User: What surface does this nanobody cover on its target, an archaeal PRC-barrel domain-containing protein?

Target: MAKIAASRIRDRMVVTSQGHEVGLLFDLVADEKTGKLVALVIEPTTEEMRELLLTDREGLVLVPFTALRAIRDFIVVDAKRVPRKVKKVGMFARKERPAG

Starting nanobody: QVQLVESGGGLVQPGGRLRLSCAASGFTFSNAIMQWYRQSPGTERELVAAIQPGGGSTDYGDSVKGRFTISRDNAKTTVYLEMNSLKPEDTATYYCSAVNVRGQYWGRGTQVTVSS

Modelled complex:
Amino acid sequence: MAKIAASRIRDRMVVTSQGHEVGLLFDLVADEKTGKLVALVIEPTTEEMRELLLTDREGLVLVPFTALRAIRDFIVVDAKRVPRKVKKVGMFARKERPAG
Amino acid sequence: QVQLVESGGGLVQPGGRLRLSCAASGFTFSNAIMQWYRQSPGTERELVAAIQPGGGSTDYGDSVKGRFTISRDNAKTTVYLEMNSLKPEDTATYYCSAVNVRGQYWGRGTQVTVSS
Repeated sequence: MAKIAASRIRDRMVVTSQGHEVGLLFDLVADEKTGKLVALVIEPTTEEMRELLLTDREGLVLVPFTALRAIRDFIVVDAKRVPRKVKKVGMFARKERPAG
Repeated sequence: QVQLVESGGGLVQPGGRLRLSCAASGFTFSNAIMQWYRQSPGTERELVAAIQPGGGSTDYGDSVKGRFTISRDNAKTTVYLEMNSLKPEDTATYYCSAVNVRGQYWGRGTQVTVSS
């Protein structure tokens, strides 16, 4: 059974399953009653990602912990669960559909 | 201050339907993961459903897949749980939860009772 201290994964690079860079792990959110992790807080490292991803006012991206696929040299997350901004480039009122 | 107020619970017969609502305030709703949990007496609180800040992805507990649907309305700062084909096993207190970069927040819960 593999274990890693949370301090060892802080600032580790987060990538998608396809190898796309998301950013650096900034923080983790835990359920205070059970201790289970509920979310990853990621700081995007490129302007491209800051413009693509849905960020809060400090530029941080919130990814559900269930998106986590692996922790190796990189933290690997499911690309479909990384929140993106709704884009309207060249089209009016186009919206992403919720996955079911 | 963060507030999450659940509504829509009640008593329903097996096979019935309910829609839960959770009105949220005190945080930037569009940037939060919104979740529904439930808890029966003597059990651990369990995740029922979750929806991403952008609405692009949802997750469900195995026991409710295909029967429950989570959705959100960012303009009304409200998250919903449509519950269909209800079973006695779904009897629980249902809690709304919000997760943002600052932490996880909870509502007071609404009771759902499925009984003939």

Advisor: It covers a nonpolar patch on the target's strands, made of V29, V38, V41, L62 and P64, with D31, D56, T66 and R81 around it. Numbering runs sequentially along each chain and follows no antibody scheme. All structures and binding effects here are model predictions, not experimental findings. Each variant is compared with the parent, the best design up to that point.

User: The binder's I33, in CDR1, rests against the target's L62 and P64. What does I33T do?

Advisor: It is predicted to be very harmful. No reliable binding pose emerges, so new contacts cannot be described. Threonine is smaller and more polar, and probably covers these nonpolar residues poorly.

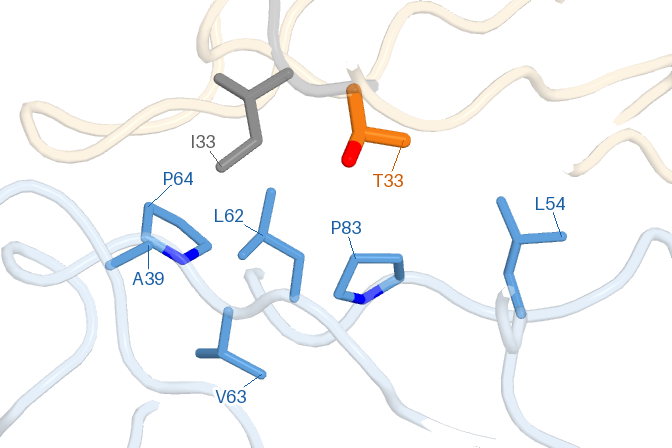
I33T near the target's L62 and P64, with the old side chain gray, the new one orange and target residues blue. These views use one predicted model apiece and draw its polar contacts as dashes; the text follows the consensus of the predictions, so the two can differ.

User: G55, in the binder's CDR2, has no consistent contact with the target. How does G55L fare?

Advisor: The calculation favors it, and it becomes the parent. The leucine only grazes the target's R84 and V86, but contacts shift elsewhere. The binder's E44 gains a salt bridge to target K36, its P53 meets target L54, and its S57 trades packing on target R81 for a hydrogen bond to the K80 backbone. Binder N31 leaves target D56. The benefit may come from replacing a flexible glycine and resettling the loop.

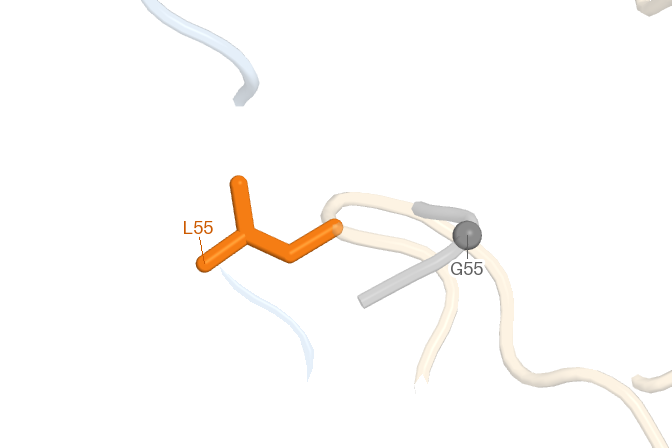
G55L, with the old binder laid onto the new pose and no target residue close enough to be drawn.

User: The binder's V99, in CDR3, sits against the target's V29, V38 and L62. What about V99Y?

Advisor: This replacement is strongly disfavored by the calculation, which finds no dependable pose. The space among those three aliphatic residues probably fits valine closely and cannot take an aromatic ring.

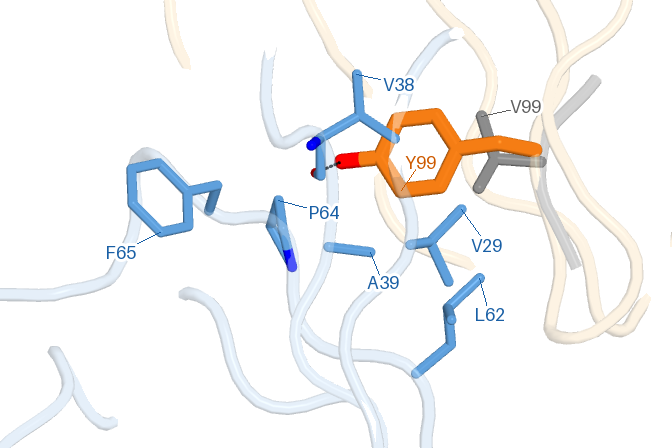
V99Y with the target's V29, V38, A39 and L62.

User: And V99M, against the same three residues?

Advisor: It is predicted to be highly deleterious, again without a trustworthy pose. Methionine is nonpolar and flexible but longer than valine, which suggests that shape matters here as well as hydrophobicity.

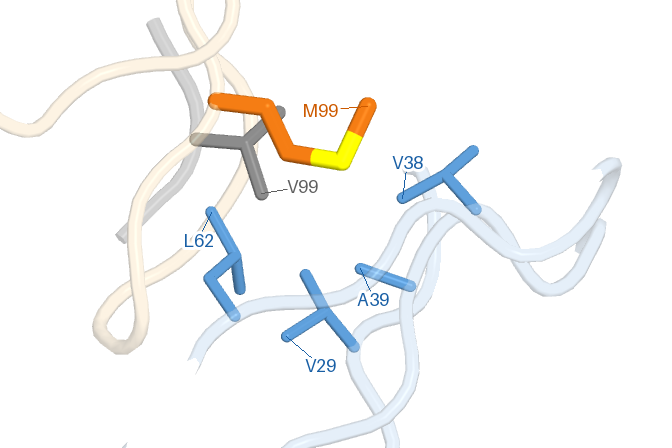
V99M beside the target's V29, V38 and L62.

User: In CDR2, the binder's Q52 lies against the target's P64. What happens with Q52F?

Advisor: The replacement is predicted to be very harmful. The ring contacts the target's P64 and R81, but two polar links disappear: the salt bridge from binder R45 to target D31 and the hydrogen bond from binder D59 to target T66. A rigid ring may shift how the whole nanobody sits.

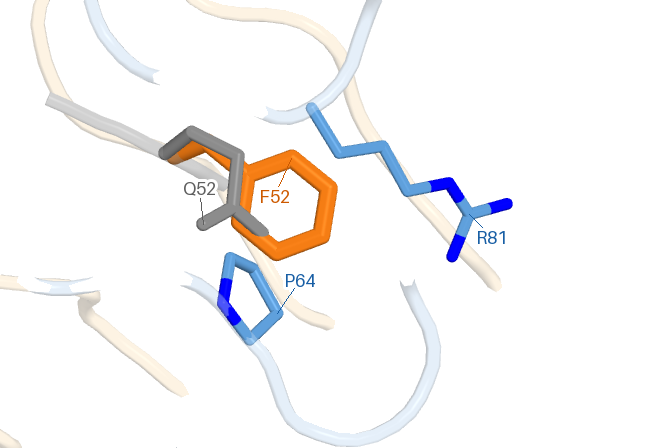
Q52F with the target's P64 and R81.

User: The binder's G103, in CDR3, just brushes the target's V29. What is the effect of G103D?

Advisor: It is disfavored by the calculation. Aspartate also only brushes V29. Binder V101 gains contact with target L62, while binder E44 loses its salt bridge to target K36. These changes offer no clear explanation, though the loop may need glycine's backbone freedom.

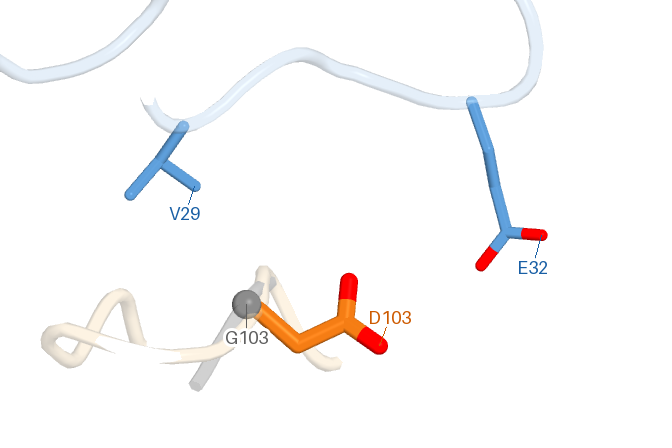
G103D near the target's V29 and E32.

User: Next door, the binder's Q104 leans on the target's V38. How does Q104E do?

Advisor: It is predicted to be deleterious. Glutamate keeps the V38 contact but presses its negative charge close to the target's D31. The binder's R45 loses its salt bridge to that aspartate, and its D59 loses the hydrogen bond to target T66. Repulsion between the two carboxylates is the likely cause.

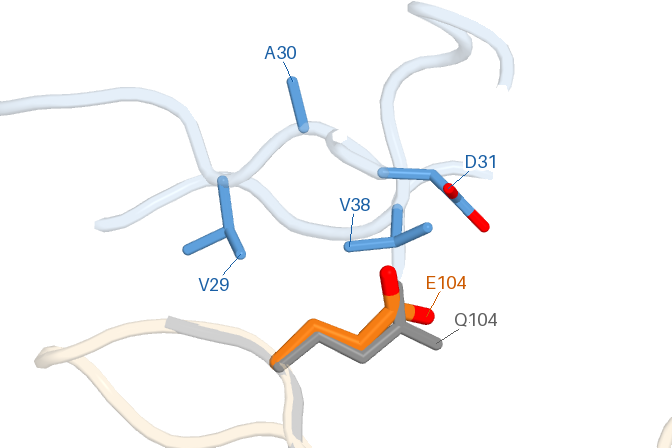
Q104E with the target's D31 and V38.

User: Back at the binder's V99, which contacts the target's V29, V38 and L62, what does V99A do?

Advisor: The calculation strongly disfavors it. Alanine hardly reaches V38 and L62 and loses V29. The binder also loses its E44 salt bridge and its Q104 contact with target V38, although its N31 picks up target L54. With both larger and smaller residues faring badly, the site seems to need valine's size and shape.

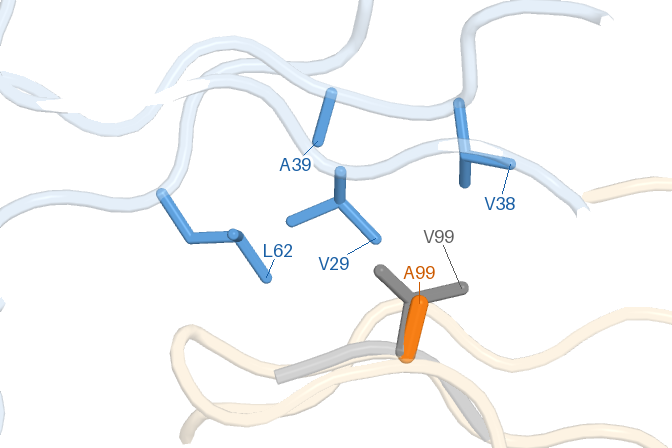
V99A among the target's V29, V38 and L62.

User: The binder's N100, in CDR3, makes only glancing contact with the target's V29 and L62. What about N100F?

Advisor: This one is predicted to be harmful. Phenylalanine touches the same two residues just as lightly, so its extra nonpolar surface adds no packing. The contacts do not explain the decline.

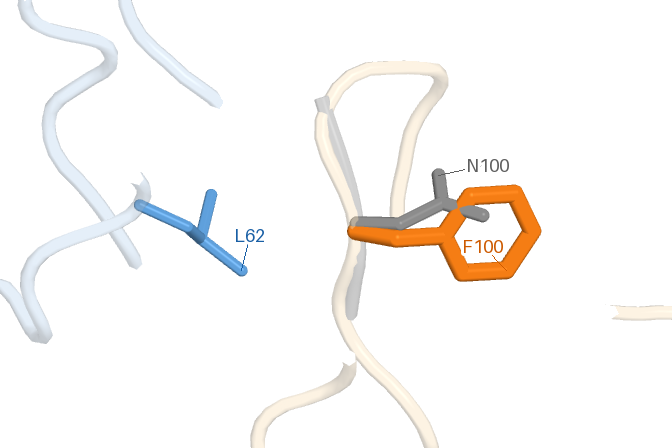
N100F near the target's L62.

User: The binder's V101, also in CDR3, nestles against the target's V41, D56 and L60. How does V101F compare?

Advisor: It is predicted to be strongly deleterious. The ring keeps those contacts and adds the target's V61 and L62, and binder Q104 meets target D31. However, the binder's E44 and R45 lose their salt bridges, and its D59 loses the hydrogen bond to target T66. The added bulk probably pushes the nanobody out of register, at a cost that local packing cannot repay.

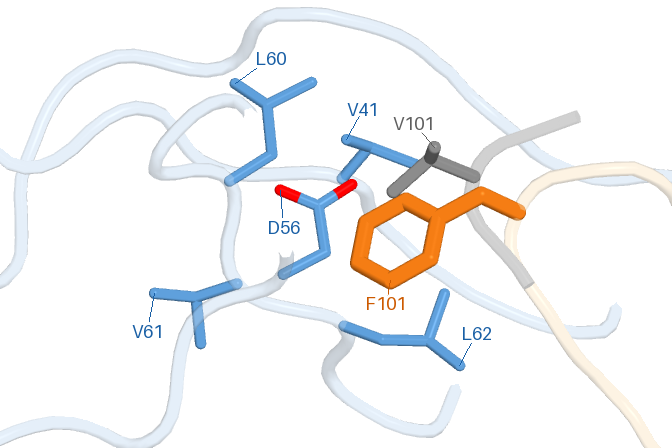
V101F with the target's V41, D56, L60, V61 and L62.

User: In CDR2, the binder's P53 touches the target's L54. What comes of P53Q?

Advisor: It is predicted to be beneficial, so the parent now carries P53Q/G55L. Glutamine keeps L54, reaches the target's P83 and hydrogen-bonds to the backbone of target L62, which proline cannot do. Binder Q52 also gains a hydrogen bond to target R81. These gains apparently outweigh the loss of the binder's E44 salt bridge and its S57 bond to the target's K80 backbone.

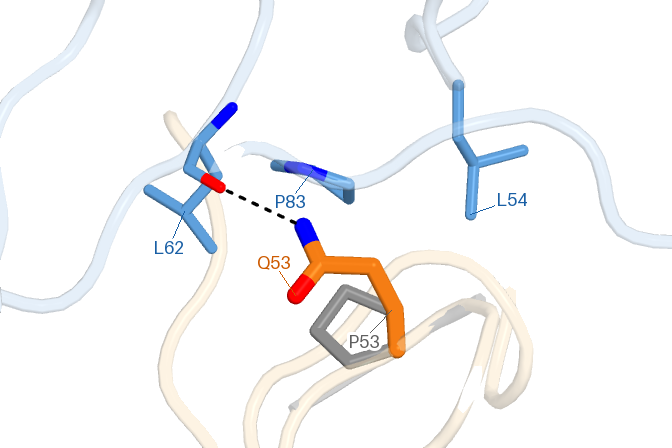
P53Q with the target's L54, L62 and P83.

User: The binder's I33 still rests on the target's L62 and P64. What does I33L do?

Advisor: It is predicted to be harmless, with no real gain, and isoleucine stays. Leucine keeps P64 but loses L62. Unlike threonine, it preserves the size and nonpolar character of the side chain, which seems to be enough.

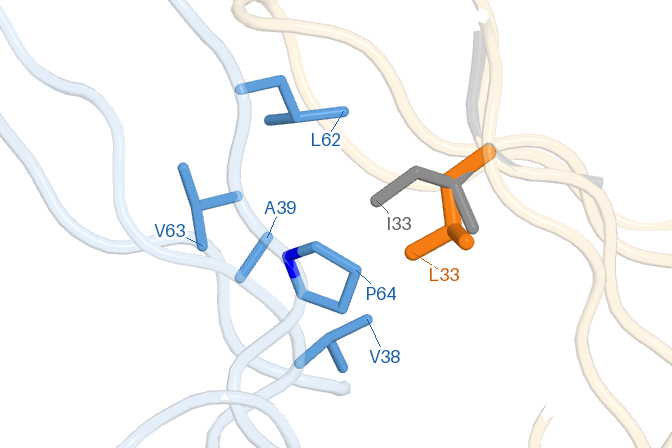
I33L near the target's L62 and P64.

User: The binder's L55 now only skims the target's R84. What about L55S?

Advisor: The replacement is predicted to be neutral, and the parent keeps leucine. Serine lightly touches the target's K80 instead. That a small polar residue does about as well suggests that leucine's nonpolar bulk contributes little.

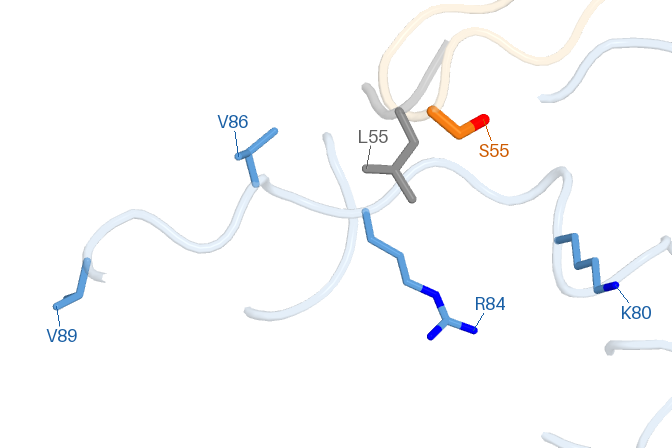
L55S with the target's K80, R84 and V86.

User: The binder's Q52 now contacts the target's P64 and R81, with hydrogen bonds to R81 that include its backbone. How does Q52Y fare?

Advisor: The calculation disfavors it. Tyrosine keeps P64 and hydrogen-bonds to the target's T66, but it gives up R81, and binder D59 loses its own bond to T66. Both aromatic replacements at this position cost that bond, so a slim, flexible amide probably fits these polar neighbors better.

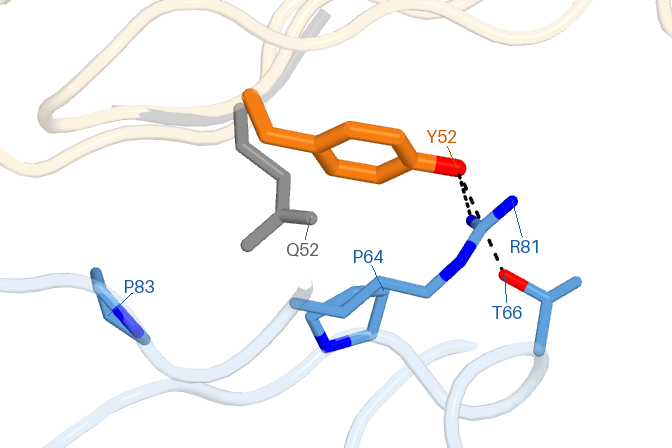
Q52Y with the target's P64, T66 and R81.

User: What about L55M, where the binder's leucine has that light touch on the target's R84?

Advisor: It is predicted to be neutral and is not carried forward. Methionine makes no lasting contact with the target. Leucine, serine and methionine perform similarly, consistent with the earlier gain coming from the removal of glycine.

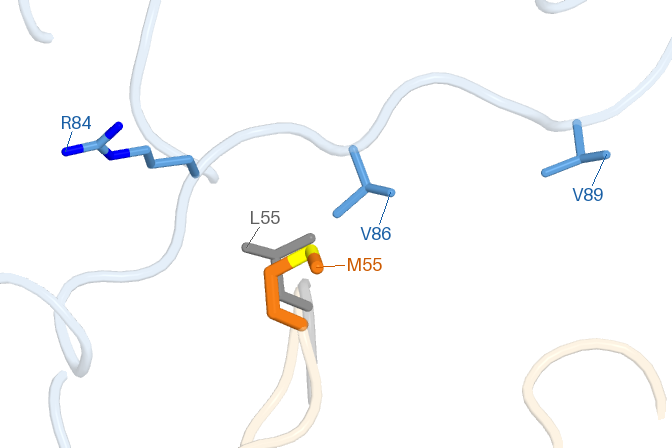
L55M near the target's R84, V86 and V89.

User: The binder's G103 still brushes the target's V29. What does G103M do?

Advisor: It is predicted to be harmful. Methionine touches V29 no more firmly, and the contacts reveal no cause. Since charged and nonpolar side chains both set the design back, glycine's small size or backbone freedom may be what counts.

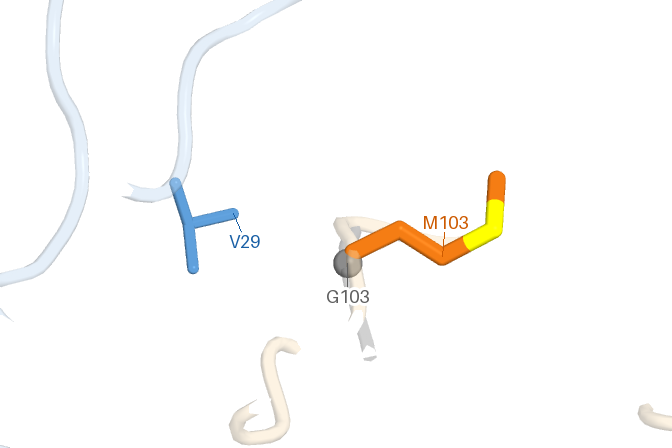
G103M beside the target's V29.

User: And I33K, at the binder position that covers the target's L62 and P64?

Advisor: It is strongly disfavored by the calculation, and no convincing pose is found. Lysine would bring a charge onto a nonpolar surface, where shedding water is likely to be costly. This agrees with the threonine and leucine results.

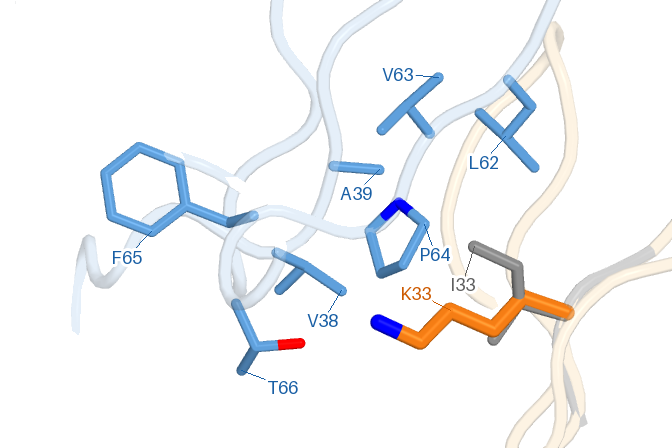
I33K, laid onto the earlier design's pose, near the target's L62 and P64.

User: The binder's S57, in CDR2, lies against the target's R81. What happens with S57P?

Advisor: It is predicted to be helpful and joins the parent. Proline lies against the same R81, so no new contact accounts for the gain. Its ring restricts the backbone and may hold CDR2 in a shape suited to the target.

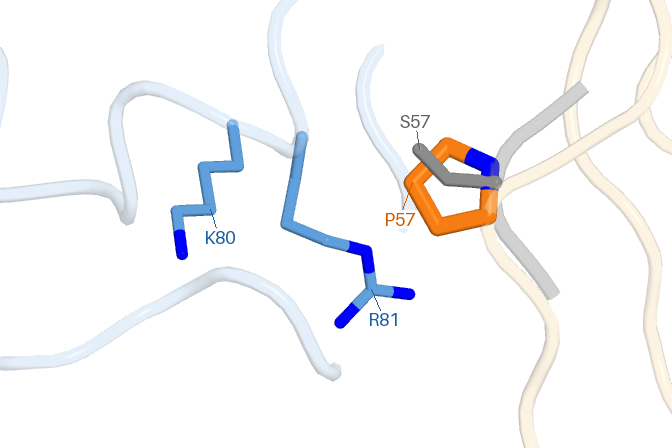
S57P with the target's K80 and R81.

User: Which design is best overall?

Advisor: The one carrying P53Q/G55L/S57P, with all three replacements in CDR2. It is predicted to be much better than the starting nanobody, and its interface is modelled with confidence.

Final nanobody: QVQLVESGGGLVQPGGRLRLSCAASGFTFSNAIMQWYRQSPGTERELVAAIQQGLGPTDYGDSVKGRFTISRDNAKTTVYLEMNSLKPEDTATYYCSAVNVRGQYWGRGTQVTVSS

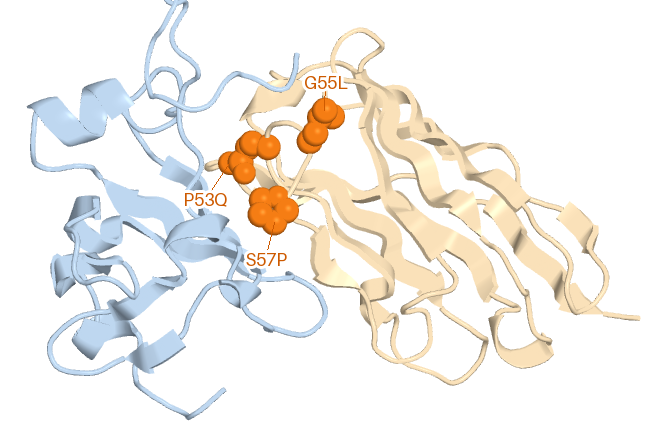
The whole final complex, with the target pale blue, the binder pale orange and the side chains that differ from the start as orange spheres.

User: What does this target want from a binder?

Advisor: The predictions favor closely fitting aliphatic side chains over the target's strands. Binder position 99 wants valine against target V29, V38 and L62, position 101 favors valine over phenylalanine by target V41, D56 and L62, and position 33 takes isoleucine or leucine over target P64.

Around that core, they favor well-placed polar groups. The binder's Q52 hydrogen-bonds to target R81, and its Q53 to the backbone of target L62. Its D59 links to target T66 and R81, and its R45 pairs with target D31; neither is replaced in any variant, but several disfavored variants lose their links to T66 and D31. In the loops, the predictions favor proline at binder position 57, glycine at 103, and leucine, serine or methionine at 55.

They argue against polar or charged residues at binder position 33, larger or smaller ones at 99, aromatic rings at 52, 100 and 101, and a negative charge at 104, next to the target's D31.